The target is a nuclear transport factor 2 family protein from Geovibrionaceae.

Target sequence: MTETLTPSEIIQFRAECYRNLDGRGVFSLYSERSELCRFFSEESFHDHFSRQTAGSTHAGVKIVSEQCKGGLAEVKYIEYIHEGALLVSYYSKTALVTEDGQWKILRESREMRKNAITT

Starting nanobody, numbered sequentially along the chain: QLQLVESGGGLVQAGGSLRLSCTASGRPPLMGWFRQGPGKEREFVASIIWVLGRTYYADSVKGRFTISRDNAKNTLYLQMNSLKSEDTAVYYCAKPRGDPNLLKQPNPDRVDVWGKGTRVTVSS

Backbone model:
Amino acid sequence: MTETLTPSEIIQFRAECYRNLDGRGVFSLYSERSELCRFFSEESFHDHFSRQTAGSTHAGVKIVSEQCKGGLAEVKYIEYIHEGALLVSYYSKTALVTEDGQWKILRESREMRKNAITT
Amino acid sequence: QLQLVESGGGLVQAGGSLRLSCTASGRPPLMGWFRQGPGKEREFVASIIWVLGRTYYADSVKGRFTISRDNAKNTLYLQMNSLKSEDTAVYYCAKPRGDPNLLKQPNPDRVDVWGKGTRVTVSS
Repeated sequence: MTETLTPSEIIQFRAECYRNLDGRGVFSLYSERSELCRFFSEESFHDHFSRQTAGSTHAGVKIVSEQCKGGLAEVKYIEYIHEGALLVSYYSKTALVTEDGQWKILRESREMRKNAITT
Repeated sequence: QLQLVESGGGLVQAGGSLRLSCTASGRPPLMGWFRQGPGKEREFVASIIWVLGRTYYADSVKGRFTISRDNAKNTLYLQMNSLKSEDTAVYYCAKPRGDPNLLKQPNPDRVDVWGKGTRVTVSS
């Protein structure tokens, strides 16, 4: 039981996969019912991912809230991404479902925040 | 390309200790150690999910082995204490294919990158 990642831990792990340009790692976190898995195979996503992320670097996440009920979850979080010289942040929301005892990402949305990172 | 280089293997007496190192050319989100004893298949030893601080161990090594990482050096360690003859093996540093919820289900066929291995021999 404690050896299964929580919905929030899935989001944190995905952020690290992005940072390491690990497209297969990202793909593995998605439900087979997600749009990502419907449009891509693992290999085609790996190829796509490598081309799409070459100019950006994921800088981490901050979990805002997690709500779980039965086999459904929603995580709200802030994502930080280096886009060139700027550190940009987004409000993000991810819906997850369990598949075979494992939380998997089903749907998500993202909105750019104003530049809240501001150093 | 991620490259993994192990070191620290050698001959050690039963009951002794040895520390293995694995220097990585990048910062993978999860890494682990596998081993292959004489005439056996490769088997899981230990793994770590760095951002979460979660570690996993095969039952045969729990309490004796400790996996750790030095973030500044991109180096993974396996501290092996209370060594037994059955710990004799070639030890491999590895980056498993990234399903974090399967790290406790060791599957050598699902490893993206292997090191070359370092031999550990435990003599009685």

All structures and changes in binding described here are computed predictions, not measurements.

Problem: The binder's Asn101 only grazes target Gln102. What does N101S do?

Solution: Predicted affinity is essentially unchanged, and the starting design remains the running best. Ser101 brushes target Lys104 instead. One small polar group probably serves as well as another at so light a contact.

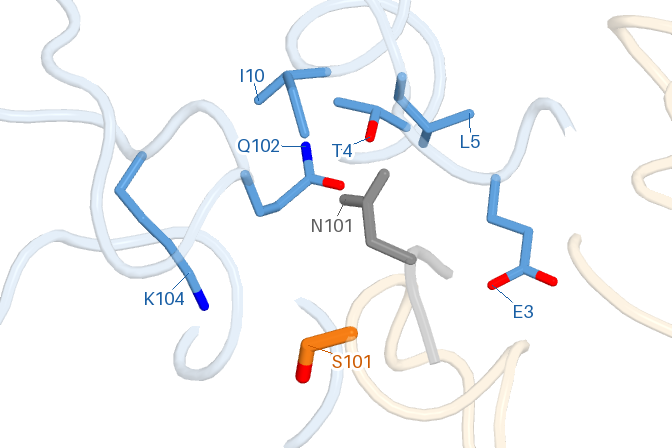
N101S is shown near target Gln102 and Lys104, with the old side chain gray, the new one orange and target residues blue. Here and below, any dashes link polar atoms that lie close in one sampled model; the description keeps to bonds found in a majority of the models.

Problem: Lys104 of the binder rests against target Glu3. How does a candidate with K104R compare?

Solution: It is predicted to bind about as well, and the change is not kept. Arg104 just reaches target Met1. Elsewhere, binder Arg27 gains a salt bridge to target Glu16 while binder Arg97 loses one to target Glu42, so gains and losses may cancel.

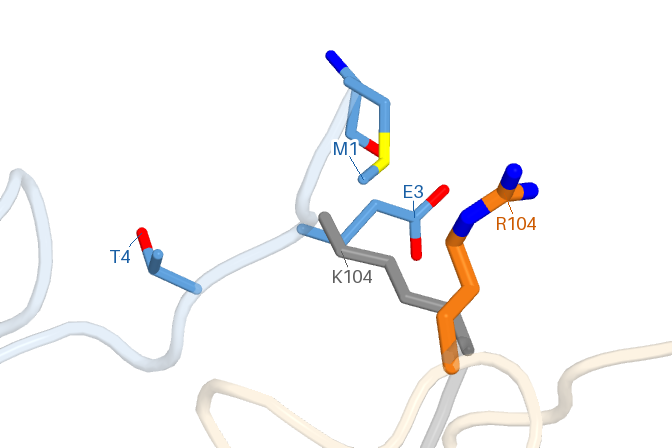
K104R is shown with target Met1, Glu3 and Thr4.

Problem: Binder Leu52 lies against target Glu9 and Gln12. Binder Arg97 forms a salt bridge with target Glu42 but also touches the target's like-charged Arg24. What follows from combining L52R and R97H?

Solution: The modelled interface deteriorates, and both changes are dropped. The candidate cannot be placed reliably on the target. Losing the leucine's packing or the arginine's salt bridge could be responsible, but the two effects cannot be separated.

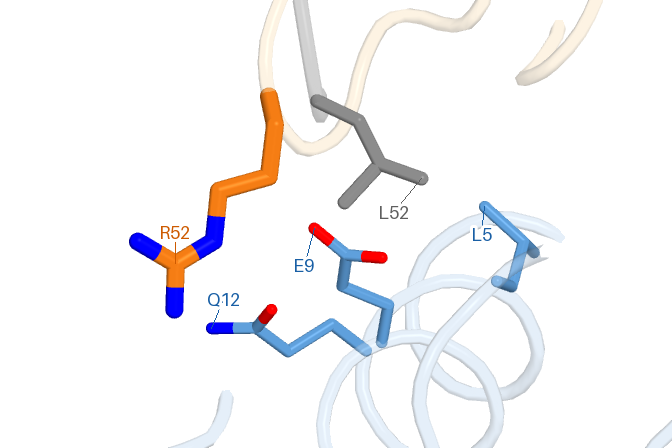
L52R is shown with target Leu5, Glu9 and Gln12.

Problem: The binder's Arg54 makes a hydrogen bond to the backbone of target Thr2 and a salt bridge with target Glu9. How does R54N fare?

Solution: Predicted affinity falls, so Arg54 stays. No dependable model of the complex emerges, but asparagine is short and neutral, and losing the charge pairing with Glu9 is a likely cause.

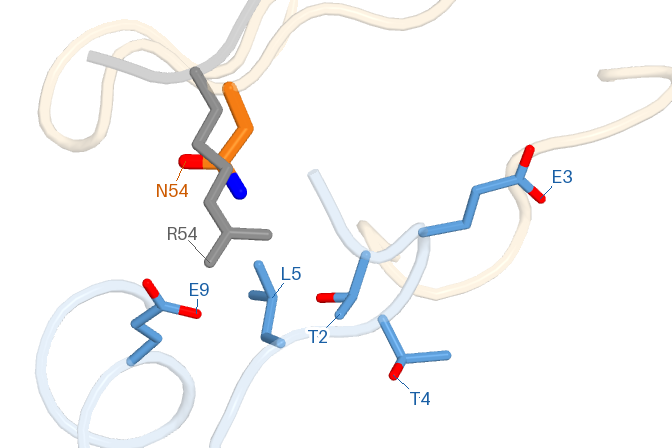
R54N is shown with target Thr2, Thr4 and Glu9.

Problem: Binder Arg27 has a backbone hydrogen bond with target Asn20 and sits near the positive charge of target Arg19. What is the effect of R27L?

Solution: The change is expected to hurt and is set aside. The new contacts are uncertain. Any relief from charge repulsion seems to be outweighed, perhaps because leucine suits these polar surroundings poorly.

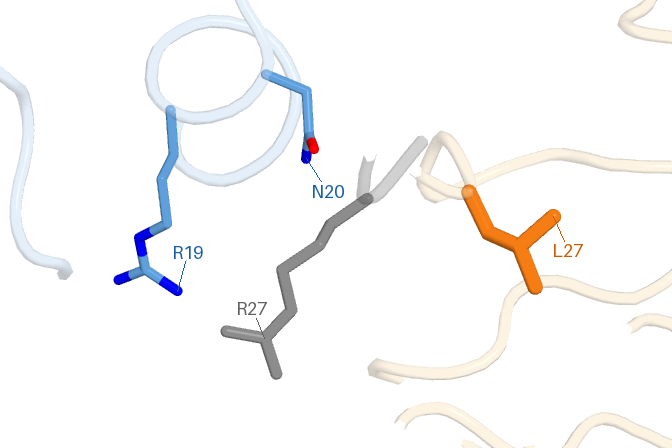
R27L is shown with target Arg19 and Asn20.

Problem: Leu30 of the binder has no consistent contact with the target. Does L30I make a difference?

Solution: Predicted binding holds level, and Leu30 is retained. Ile30 meets target Phe13, and binder Arg27 gains a salt bridge to target Glu16. The contacts do not explain why these additions bring no benefit.

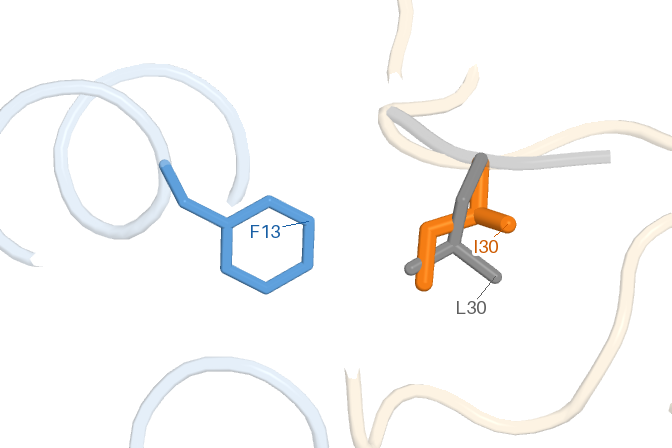
L30I is shown with target Phe13.

Problem: Binder Asn101 makes glancing contact with target Gln102. What happens when N101D gives it a negative charge?

Solution: The candidate is predicted to bind worse and is discarded. Its position on the target is unresolved. Since aspartate is about the size of asparagine and neutral serine is tolerated, the charge is the likely problem.

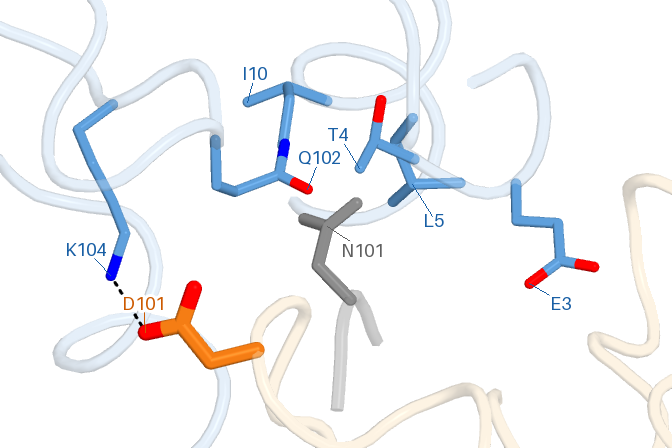
N101D is shown with target Glu3, Gln102 and Lys104.

Problem: The binder's Pro29 nestles among target Phe13, Glu16, Cys17 and Asn20. How does this site respond to P29W?

Solution: Predicted affinity falls, leaving the running best as it is. There is no trustworthy bound structure to inspect, but tryptophan's double ring is plausibly too large for a space that fits proline.

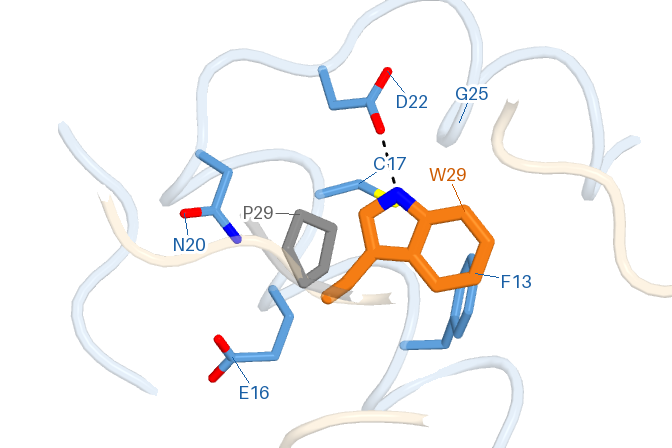
P29W is shown with target Phe13, Glu16, Cys17 and Asn20.

Problem: Binder Leu52 contacts target Glu9 and Gln12. What does an aromatic replacement, L52Y, do?

Solution: The modelled interface deteriorates, so Leu52 stays. Where the tyrosine sits is unclear. Its longer, rigid side chain may fit this helix surface less well than leucine does.

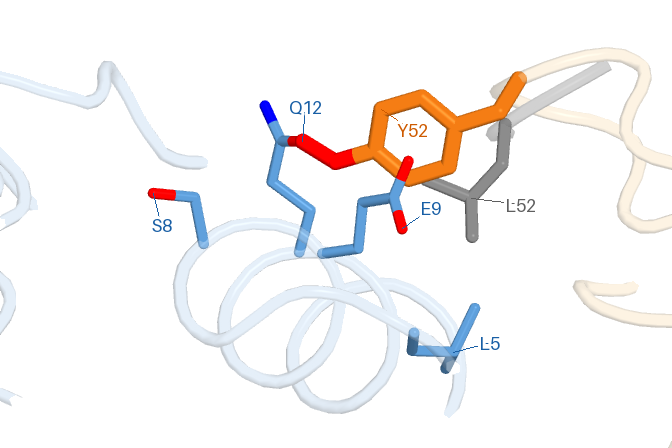
L52Y is shown with target Ser8, Glu9 and Gln12.

Problem: Binder Pro29 touches target Phe13, Glu16, Cys17 and Asn20, while binder Arg54 engages target Glu9 and the Thr2 backbone. How do P29V and R54K perform together?

Solution: Predicted affinity rises, and this candidate becomes the running best. Val29 keeps the same neighbours. Lys54 preserves the Glu9 salt bridge, lies against that residue, and hydrogen-bonds to the backbone of target Thr4. A close approach of like charges, binder Asp112 and target Asp22, also disappears. These modest replacements may refine the fit, though neither can be credited alone.

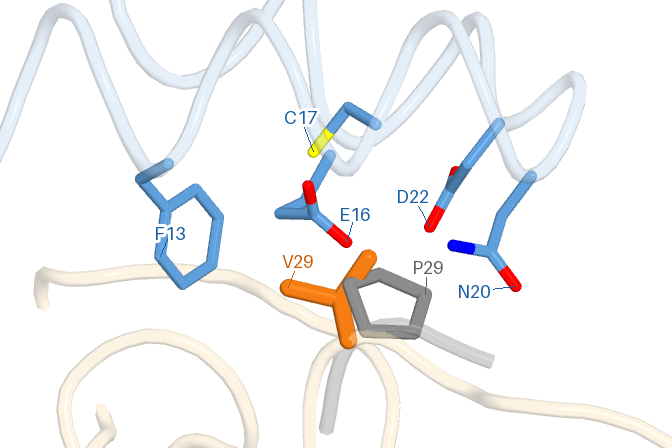
P29V is shown with target Phe13, Glu16, Cys17 and Asn20.

Problem: In the running best, Val29 sits against target Phe13, Glu16, Cys17 and Asn20, and binder Lys104 forms a salt bridge with target Glu3. What comes of V29F with K104Y?

Solution: The candidate is predicted to bind far worse, and neither change is kept. It has no reliable bound arrangement. Phenylalanine may crowd position 29, as tryptophan seems to, and tyrosine cannot sustain the salt bridge. Either or both could contribute.

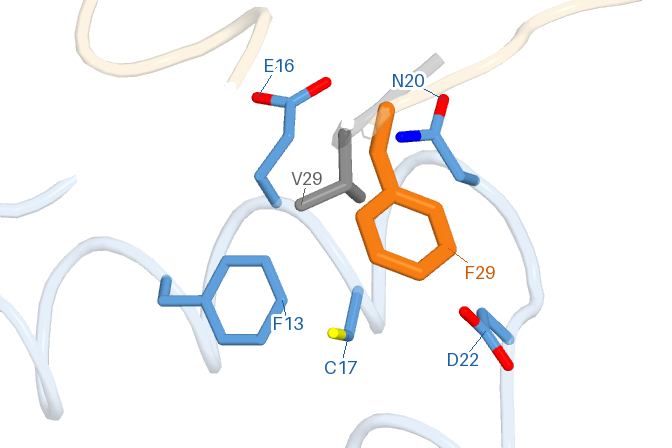
V29F is shown with target Phe13, Glu16, Cys17 and Asn20.

Problem: Binder Val29 occupies that same site, and binder Gly98 skims target Phe13, Asp22, Gly25 and Ser28. What is the result of V29I with G98M?

Solution: Predicted affinity falls sharply, and the pair is rejected. The complex is too uncertain to read contacts from. Both changes add bulk near target Phe13, so crowding is plausible, but its source is not isolated.

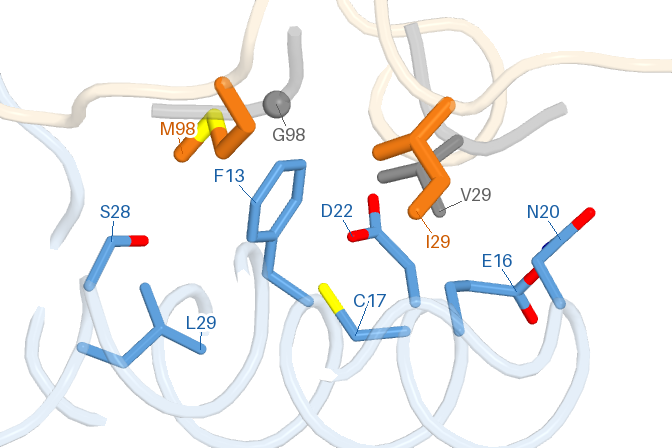
V29I and G98M are shown with target Phe13, Cys17, Asp22 and Ser28.

Problem: The binder's Arg97 lies near target Arg24 and pairs with target Glu42. What does removing its charge through R97S do?

Solution: This is expected to hurt, so Arg97 remains. Ser97 makes no lasting contact with the target, although binder Asn101 gains a hydrogen bond to target Lys104. The lost salt bridge apparently matters more than the repulsion removed.

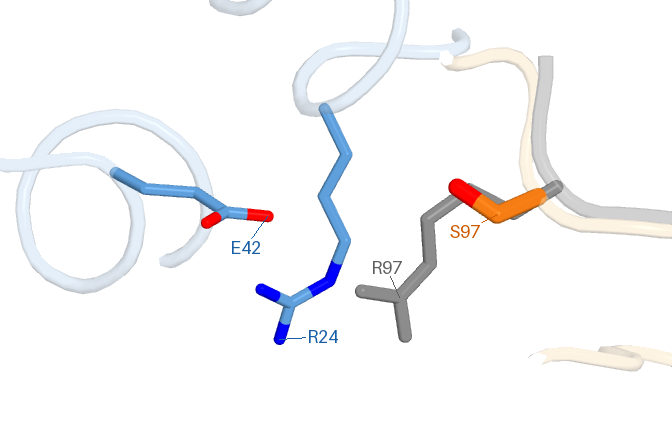
R97S is shown with target Arg24 and Glu42.

Problem: Binder Gly98 has only faint contact with target Phe13, Asp22, Gly25 and Ser28. How does G98N compare?

Solution: The modelled interface improves, and G98N joins the running best. Asn98 touches target Phe13 and hydrogen-bonds to target Asp22. Binder Leu30 also reaches Phe13, and binder Arg27 gains a backbone hydrogen bond with target Arg19, while binder Val29 loses contact with target Cys17. A compact amide probably suits this gap because it can donate a hydrogen bond to the carboxylate without crowding.

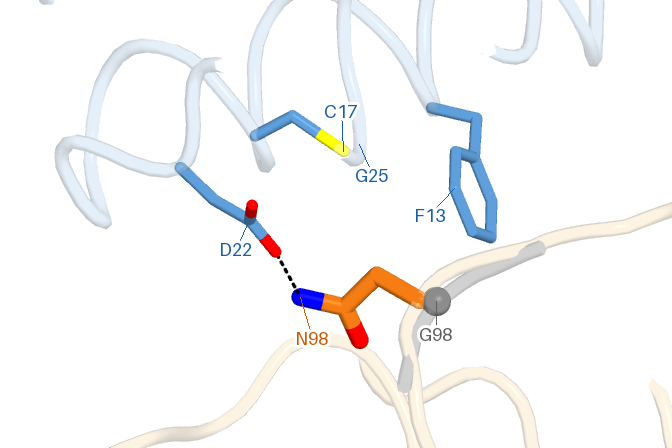
G98N is shown with target Phe13, Cys17, Asp22 and Gly25.

Problem: Pro100 of the binder leans on the target's hydrophobic Leu5, Phe13 and Leu29. What does P100Y do?

Solution: The candidate is predicted to bind better and becomes the running best. On the target, Tyr100 contacts Leu5, Ile10, Ser28, Leu29, Gln102 and Lys104, makes a backbone hydrogen bond with Ser28, and hydrogen-bonds to the backbone of Trp103. Binder Asn101 also bonds to target Lys104. The ring's broad packing and polar tip likely outweigh the losses, which include a salt bridge from binder Arg27 to target Glu16 and binder Asn98's contact with target Phe13.

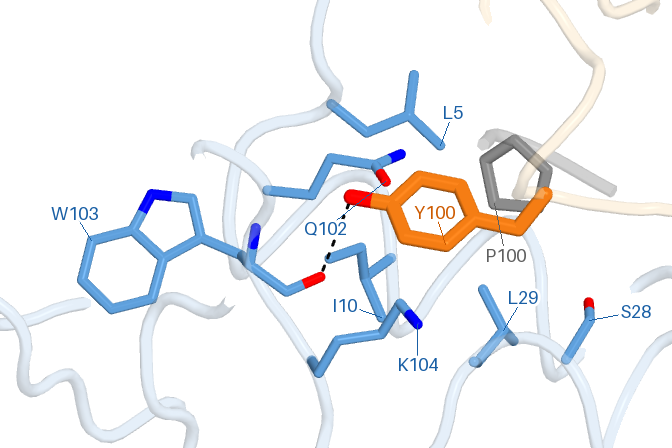
P100Y is shown with target Leu5, Ile10, Ser28, Leu29 and Trp103.

Problem: Binder Asn98 sits against target Asp22 and hydrogen-bonds to it. What follows from N98Y?

Solution: The modelled interface deteriorates severely, so Asn98 stays. Tyr98 presses on target Phe13 and Gly25 but lacks the Asp22 bond. Binder Ile49 and Leu103 lose contact with target Leu5, and binder Arg27 loses its bond with target Arg19. The large ring probably both removes a polar anchor and unsettles the surrounding interface.

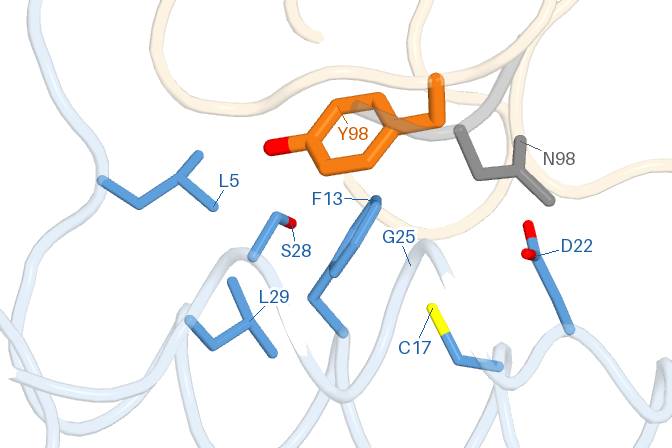
N98Y is shown with target Phe13, Asp22 and Gly25.

The best design overall carries P29V, R54K, G98N and P100Y. It is predicted to bind far better than the starting design, and its interface is modelled with confidence.

Final sequence: QLQLVESGGGLVQAGGSLRLSCTASGRPVLMGWFRQGPGKEREFVASIIWVLGKTYYADSVKGRFTISRDNAKNTLYLQMNSLKSEDTAVYYCAKPRNDYNLLKQPNPDRVDVWGKGTRVTVSS

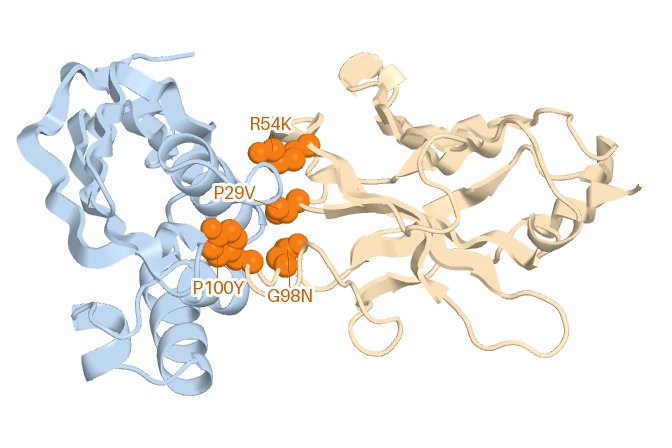
The final complex is shown with the target pale blue, the binder pale orange and the side chains that differ from the start as orange spheres.

The predictions favor a binder that covers the hydrophobic surface around target Leu5 and Phe13 and supplies partners for the nearby acidic residues. In the binder, Val29, Leu30, Ile49 and Leu103 gather around that phenylalanine. Position 100 suits tyrosine, which spreads across target Leu5, Ile10 and Leu29 and reaches the Trp103 backbone. Binder position 98 suits a compact hydrogen-bond donor, asparagine, facing target Asp22. Positive side chains at binder positions 54 and 104 pair with target Glu9 and Glu3, with firmer evidence for needing the charge at 54. Binder position 29 appears to need a small nonpolar residue, and leucine is preferred at 52.

The predictions argue against large aromatics at binder positions 29, 52 and 98, and against a negative charge at 101. They also favor keeping the binder's Arg27 and Arg97, although Arg97 shows no steady contact in the final model. A nearby like charge is not enough reason to replace either one.